Designing a minibinder against a Parcubacteria bAvd-like protein

The starting design is a helical minibinder of 85 residues, modelled against a helical face of a bAvd-like domain-containing protein from the Parcubacteria group. All structures and binding effects described here come from computation, and none is an experimental measurement.

Target sequence, possibly one domain of the protein: MDTLPIINRTYEVYKQVIDMTHHSEKKWRYSLGISLENSVLSLLQELIMAKNAPKPMKTSYLIKGGSHLEIATLKLRLFLELKIANETKIFQTQSKCAEIGRMLGGWMKSLNTQSFTPERTP

Starting binder sequence: MTKKEEYIQLHAELLKALQNRDKDKAKKTIEEIHDVIEELSDEEALNFEDEFVEQAKKEGLDLSGIASPKPARAVFVLALIFIRQ

Backbone model:
């Protein structure tokens, strides 16, 4: 697995969402469940793109990732309100999403305060 | 009408309810979707999006505002949000 903490935490959320969806009723599994999985997968994809992108391009990917995180967070609230999965598992997943949000914000802030400079060497 | 065809039609009806801001119709349609899905195979429940797009076009429903590779699922999620407002 990739060594970036935010990517590792997002991968853990993805596994948790797959598990919750797998154990949910069919009426939720193939509708809201898959939709939530896709939002978390999209977040993971944008984070990997941000990791690999040139520094001036990273913020664009992080903004897109932030949108997917917000949508996933909304879908997790629906899971809780509709009692689609175990409440403790949903709370744990929401907590990890909040941590990912703080990491994302910190990453974007670090890119803005550093301005564009070639600080890295090969 | 097959159960898959009914399922697809119900998603089109759900989109109409959203566009008309009709909460009661959206709630009823969601319950009907839940009933029908129990009679579908897993493959049918997973793979209906292309047919939904074709059904929506035949009925003149506008999908341009739905930026999703899975527009029927997006309609369903939007409807869940809508009925809880």
């Amino acid at each position: 697995m990739d060594t970036l903490p935010i990517i590792n935490r997002t991968y853990e959320v993805y596994k948790q969402v797959i598990d919750m969806t797998h154990h949910s009723e069919k009426k939720w599994r193939y509708s809201l469940g898959i939709s939530l999985e896709n939002s978390v997968l999209s977040l993971l994809q944008e984070l990997i793109m941000a990791k690999n992108a040139p520094k001036p391009m990273k913020t664009s990917y992080l903004i897109k990732g932030g949108s997917h995180l917000e949508i996933a967070t909304l879908k997790l609230r629906l899971f809780l309100e509709l009692k689609i999965a175990n409440e403790t598992k949903i709370f744990q997943t929401q907590s990890k999403c909040a941590e990912i949000g703080r990491m994302l914000g910190g990453w974007m802030k670090s890119l803005n305060t550093q301005s564009f400079t070639p600080e890295r060497t090969p | 009408m097959t159960k898959k065809e009914e399922y697809i039609q119900l998603h089109a009806e759900l989109l109409k309810a959203l566009q008309n801001r009709d909460k009661d119709k959206a709630k009823k349609t969601i319950e009907e979707i839940h009933d029908v899905i129990e009679e579908l195979s897993d493959e049918e429940a997973l793979n209906f999006e292309d047919e939904f797009v074709e059904q929506a076009k035949k009925e003149g429903l506008d999908l341009s505002g739905i930026a999703s590779p899975k527009p029927a699922r997006a309609v369903f999620v939007l409807a869940l949000i809508f009925i809880r407002q």

On the binder's second helix, His34, Ile37 and Glu38 lie against the target stretch made up of Lys26, Lys27, Trp28 and Tyr30. The backbones of binder Ile37 and Leu40 hydrogen-bond to target Lys26. From the third helix, Asp42, Ala45 and Leu46 gather around target Tyr30. The fifth helix brings Arg73 to that same tyrosine, sets Phe76, Val77, Leu80 and Ile81 along the adjoining surface, and pairs Arg84 with target Glu81.

Every mutation is in the binder. Each mutant is made from, and compared with, the best design so far, called the reference. At first, that is the starting design.

Is Val77 to Trp an upgrade over the reference for binding? No, it is a predicted downgrade. Val77, on the fifth helix, rests against target Lys75, and with tryptophan there the model cannot place the binder reliably. A likely reading is that the space suits a small branched side chain and cannot take a rigid double ring. Valine stays.

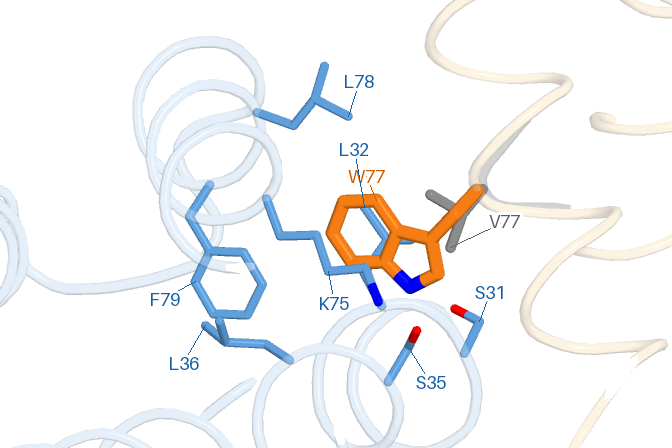
Val77 to Trp near target Leu32, Lys75 and Leu78, with the old side chain in gray, the new one in orange and target residues in blue. Here and below, any dashes link polar atoms that lie close in one sampled model; a bond that most other predictions lack is treated as absent in the text.

Would the mutant combining His34 to Leu and Val53 to Ile bind less well than the reference? No, it is predicted to bind far better. Leu34 meets target Lys27 and Trp28, just as histidine does, and binder Glu38 gains a hydrogen bond to the backbone of target Lys27. Position 53, on the fourth helix, has no consistent contact with the target as either residue.

Leucine plausibly offers a better nonpolar match to the tryptophan ring and the lysine's carbon chain, while isoleucine could affect the binder's own packing. Since the mutations come together, neither can be given the credit alone. Both are carried forward in the new reference.

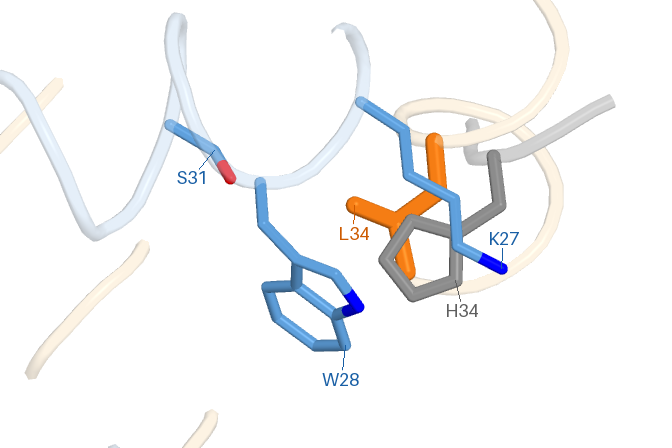
His34 to Leu, with target Lys27, Trp28 and Ser31.

What is the call on Arg73 to Trp: keep, cut or indifferent? Cut, as predicted binding worsens sharply. Arg73 reaches from the fifth helix to hydrogen-bond with the backbone of target Tyr30, and it also lies against target Ile34. Tryptophan touches target Tyr30 and Ser31 but makes neither original interaction, and binder Ile37 loses its contact with target Lys27. Aromatic bulk seems a poor substitute for a long side chain that can deliver a hydrogen bond to the backbone.

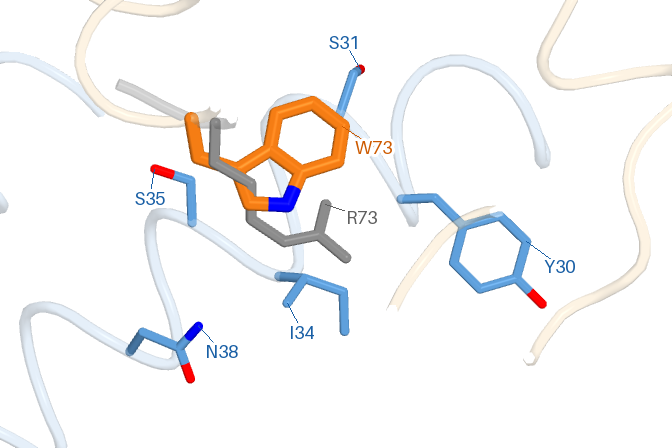
Arg73 to Trp, with target Tyr30, Ser31 and Ile34.

What is the expected binding outcome of Arg84 to Asn? Probably diminished binding. Near the end of the fifth helix, Arg84 forms a salt bridge with target Glu81. The shorter, neutral asparagine touches target Leu78 instead, and binder Ile81 loses contact with target Leu74. Giving up the charge pair is a plausible cause of the decline, and arginine is retained.

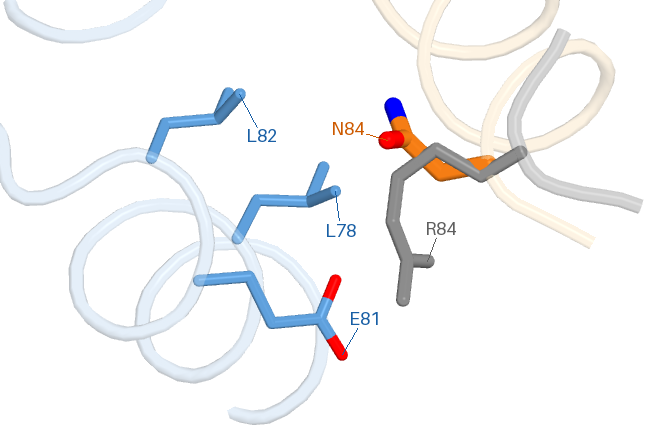
Arg84 to Asn, with target Leu78, Glu81 and Leu82.

Does Ile81 to Lys count as an upgrade over the reference? Yes, the model predicts an upgrade. Ile81, also on the fifth helix, sits against target Leu74, whereas lysine only grazes it. These contacts do not explain the gain, though they suggest that close hydrophobic contact is dispensable here. Lys81 joins Leu34 and Ile53 in the reference.

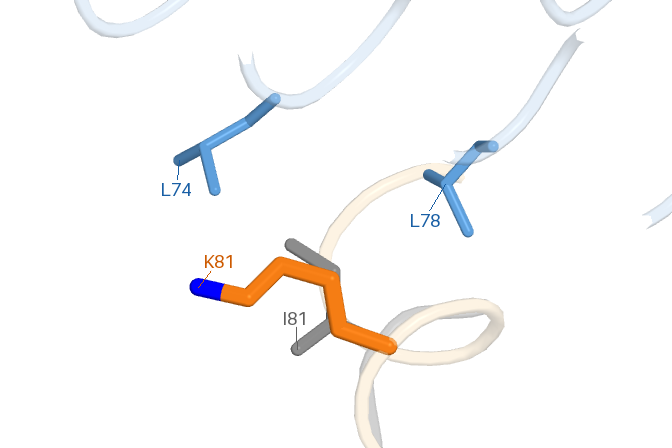
Ile81 to Lys, with target Leu74 and Leu78.

Would the Pro69 to Lys mutant bind the target less well than the reference? No, it is expected to bind about as well. Position 69 lies in a loop, and neither residue makes lasting contact with the target. Exchanging a rigid proline for a flexible, charged side chain appears to matter little there, so the reference keeps proline.

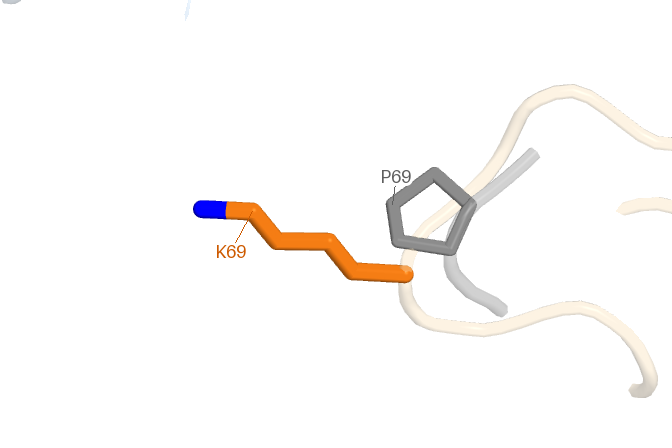
Pro69 to Lys, with no target residue close enough to be drawn.

Keep, cut or indifferent for Gln9 to Glu together with Val36 to Ala? Indifferent, because modelled binding is essentially flat. The first mutation adds a negative charge to the first helix, and the other trims a side chain on the second. Neither position engages the target consistently before or after, which fits the result. The pair is not carried forward.

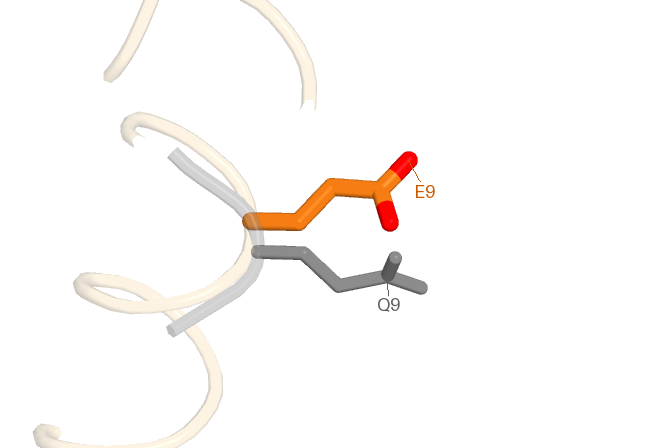
Gln9 to Glu, with no target residue near enough to appear.

What binding outcome is expected from Arg73 to Ile? Probably much weaker binding. Isoleucine touches target Ser35, giving up arginine's hydrogen bond to the backbone of target Tyr30 and its contact with target Ile34. Elsewhere, binder Phe76 picks up target Trp28 and binder Val77 picks up target Leu32, but these do not compensate. Tryptophan and isoleucine differ greatly in shape yet lose the same interactions, which suggests that the position depends on arginine's reach and polar tip.

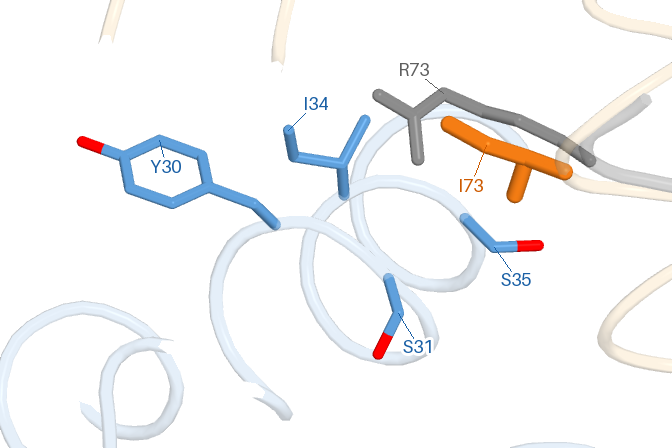
Arg73 to Ile, with target Tyr30, Ser31, Ile34 and Ser35.

Is Asp42 to Leu an upgrade for binding? No, it is predicted to be a large downgrade. Asp42, early in the third helix, both touches target Tyr30 and hydrogen-bonds to it. Leucine is similar in size, but its side chain cannot hydrogen-bond, and the mutant has no convincing bound arrangement. The tyrosine appears to need a polar partner on this side, so aspartate stays.

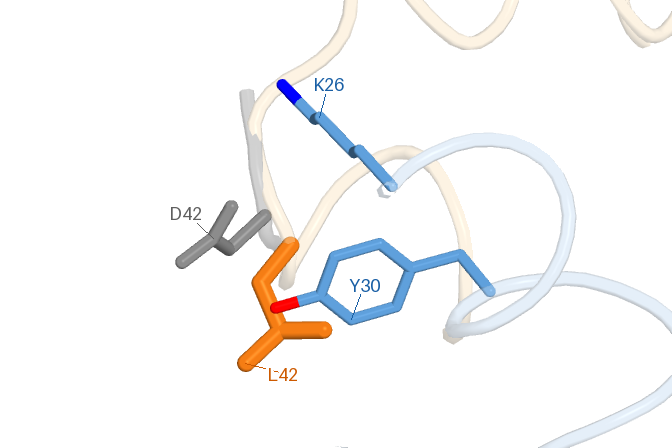
Asp42 to Leu, laid onto the reference pose beside target Lys26 and Tyr30.

Would the Ile37 to Tyr mutant bind less well than the reference? Yes, far less well, according to the prediction. Ile37 nestles among target Lys26, Lys27 and Tyr30, and with tyrosine in its place the binder's position becomes uncertain. A long, rigid ring may simply not fit a site shaped around a compact side chain. The mutation is dropped.

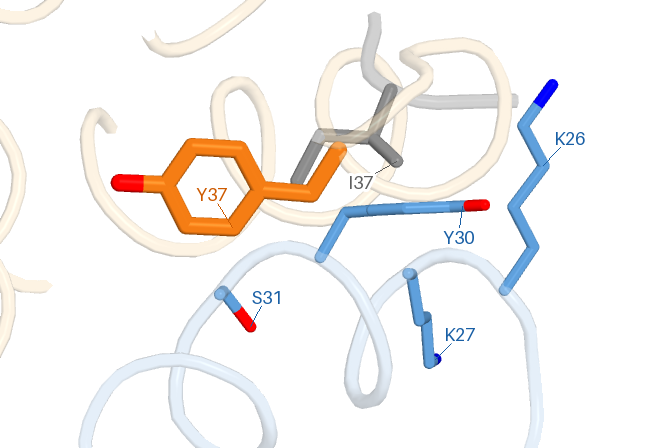
Ile37 to Tyr, overlaid on the reference pose with target Lys26, Lys27 and Tyr30.

What is the call on Glu38 to Gly with Arg84 to Lys: keep, cut or indifferent? Cut, since computed binding worsens. Glycine removes the hydrogen bond from binder Glu38 to the backbone of target Lys27, leaving only a faint contact with target Lys26. Lys84 keeps a positive charge, but merely brushes target Leu78 and Glu81, without arginine's salt bridge or its contact with target Leu82. Glycine also tends to loosen helices. Either mutation could be responsible, or both.

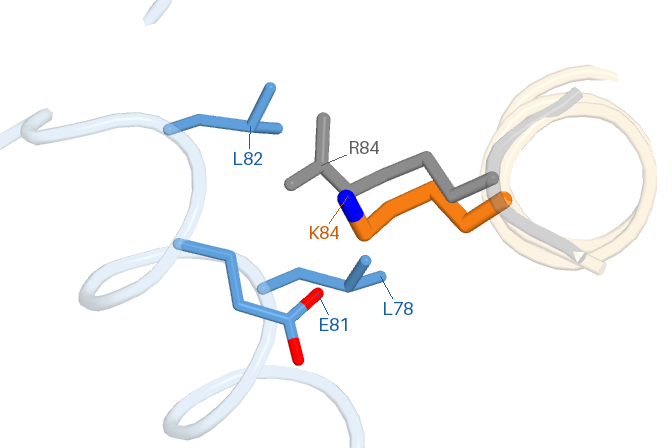
Arg84 to Lys, with target Leu78, Glu81 and Leu82.

What is Ile37 to Met expected to do to binding? Probably weaken it greatly. Methionine preserves the nonpolar character of the position, yet the model finds no dependable fit to replace isoleucine's seat among target Lys26, Lys27 and Tyr30. Taken with the tyrosine mutant, this suggests that shape matters as well as hydrophobicity. Both replacements are longer than isoleucine and lack its branch next to the backbone. Ile37 remains.

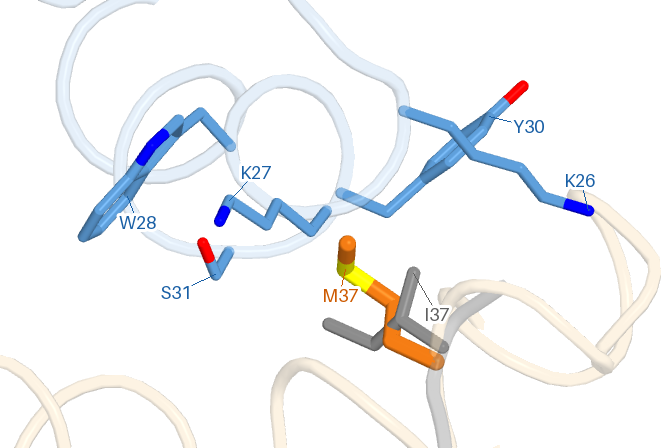
Ile37 to Met, placed on the reference pose with target Lys26, Lys27, Trp28 and Tyr30.

Is Leu34 to Asn an upgrade over the reference? No, the prediction is a steep downgrade. Leu34 covers part of target Lys27 and Trp28, and the asparagine mutant cannot be docked with any certainty. Histidine's ring and leucine's hydrocarbon branch can both lie against this surface, whereas a small polar amide probably covers it poorly and prefers water. Leucine is kept.

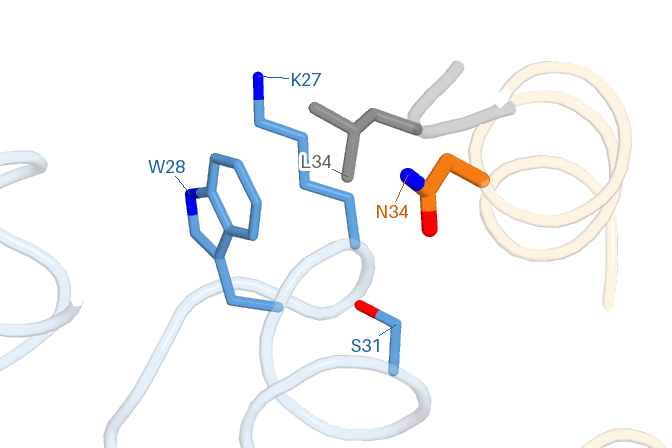
Leu34 to Asn, with target Lys27, Trp28 and Ser31.

Would a mutant with Leu34 to Glu and Leu80 to Met bind less well than the reference? Yes, it is predicted to bind much less well. In the reference, Leu34 meets target Lys27 and Trp28, while Leu80 on the fifth helix meets target Leu32 and Leu82. With both replaced, no trustworthy complex emerges. A charge against the tryptophan could be costly, in keeping with the asparagine result, but methionine's share of the loss is unknown. Neither is adopted.

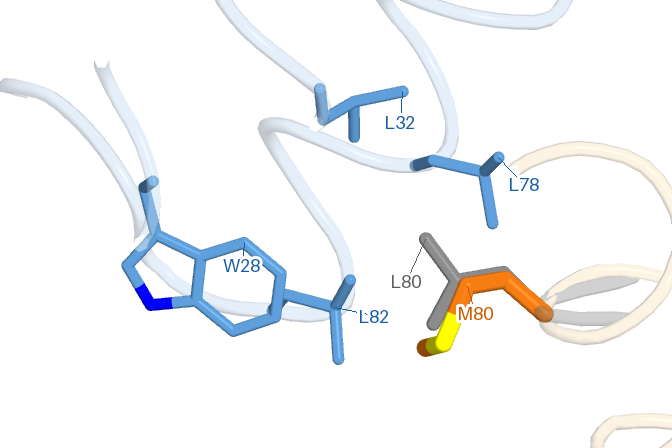
Leu80 to Met, superimposed on the reference pose with target Trp28, Leu32, Leu78 and Leu82.

Keep, cut or indifferent for Leu46 to Trp? Cut, as modelled binding falls a long way. Leu46, on the third helix, lies against target Tyr30 and Ile34, and the tryptophan mutant has no well-defined placement on the target. Binder Arg73 contacts those same target residues, so a much larger side chain may crowd an already occupied area.

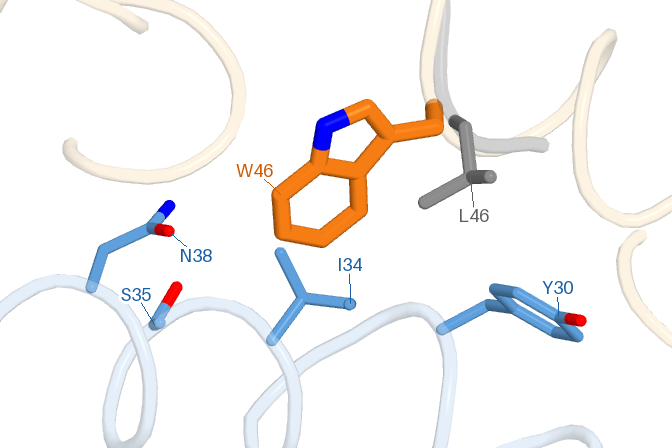
Leu46 to Trp, laid onto the reference pose with target Tyr30, Ile34, Ser35 and Asn38.

What is the expected binding outcome of Glu38 to Asp combined with Lys70 to Arg? Probably greatly diminished binding. In the reference, Glu38 hydrogen-bonds to the backbone of target Lys27, and Lys70, in a loop, makes only glancing contact with target Asn38. Both mutations conserve charge, yet the model can no longer settle on how the binder sits. Aspartate may be too short for the hydrogen bond, or arginine's broader tip may interfere, and the pair cannot be separated. The reference stands.

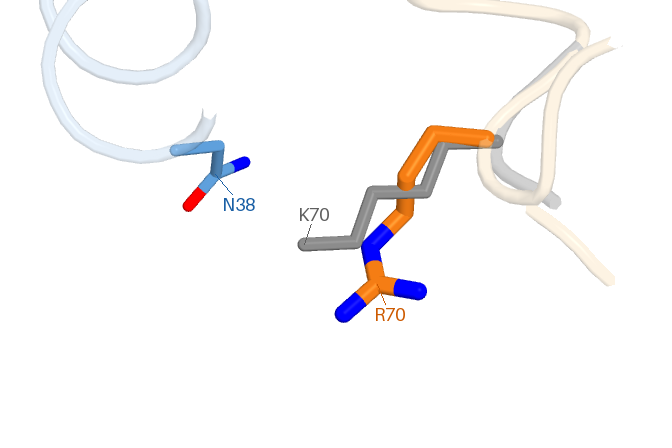
Lys70 to Arg, overlaid on the reference pose beside target Asn38.

The best design overall carries His34 to Leu, Val53 to Ile and Ile81 to Lys. It is predicted to bind far better than the starting design, and its interface is modelled with confidence.

Final binder sequence: MTKKEEYIQLHAELLKALQNRDKDKAKKTIEEILDVIEELSDEEALNFEDEFIEQAKKEGLDLSGIASPKPARAVFVLALKFIRQ

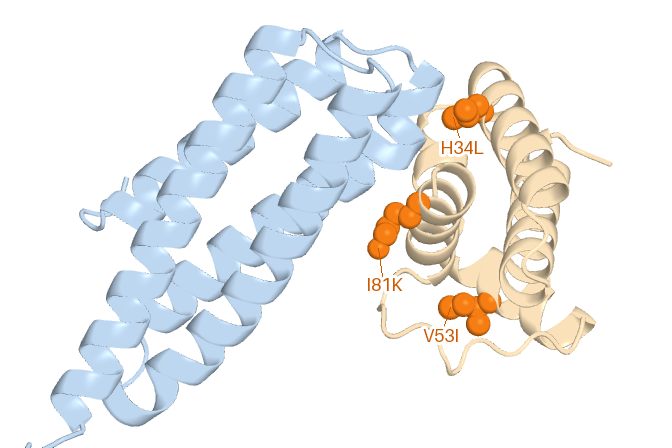
The whole final complex, with the target in pale blue, the binder in pale orange and the side chains that differ from the start as orange spheres.

So what does this target want from a binder? The predictions favor a close fit around target Tyr30, with compact, branched Ile37 and moderately sized Leu46 for packing, and Asp42 and Arg73 for hydrogen bonds to the tyrosine and its backbone. Against target Lys27 and Trp28, they favor nonpolar leucine at binder position 34. Glu38 is worth retaining for its backbone hydrogen bond, although it is only ever changed alongside another residue.

Along the binder's fifth helix, the predictions favor small Val77, lysine over isoleucine at position 81, and Arg84 to pair with target Glu81. Leu80 supplies hydrophobic contact with target Leu32 and Leu82, but is not tested alone. The changes to avoid are bulky rings at binder positions 37, 46, 73 and 77, methionine at 37, a small polar residue at 34, and replacements that forfeit the polar interactions of Asp42, Arg73 or Arg84.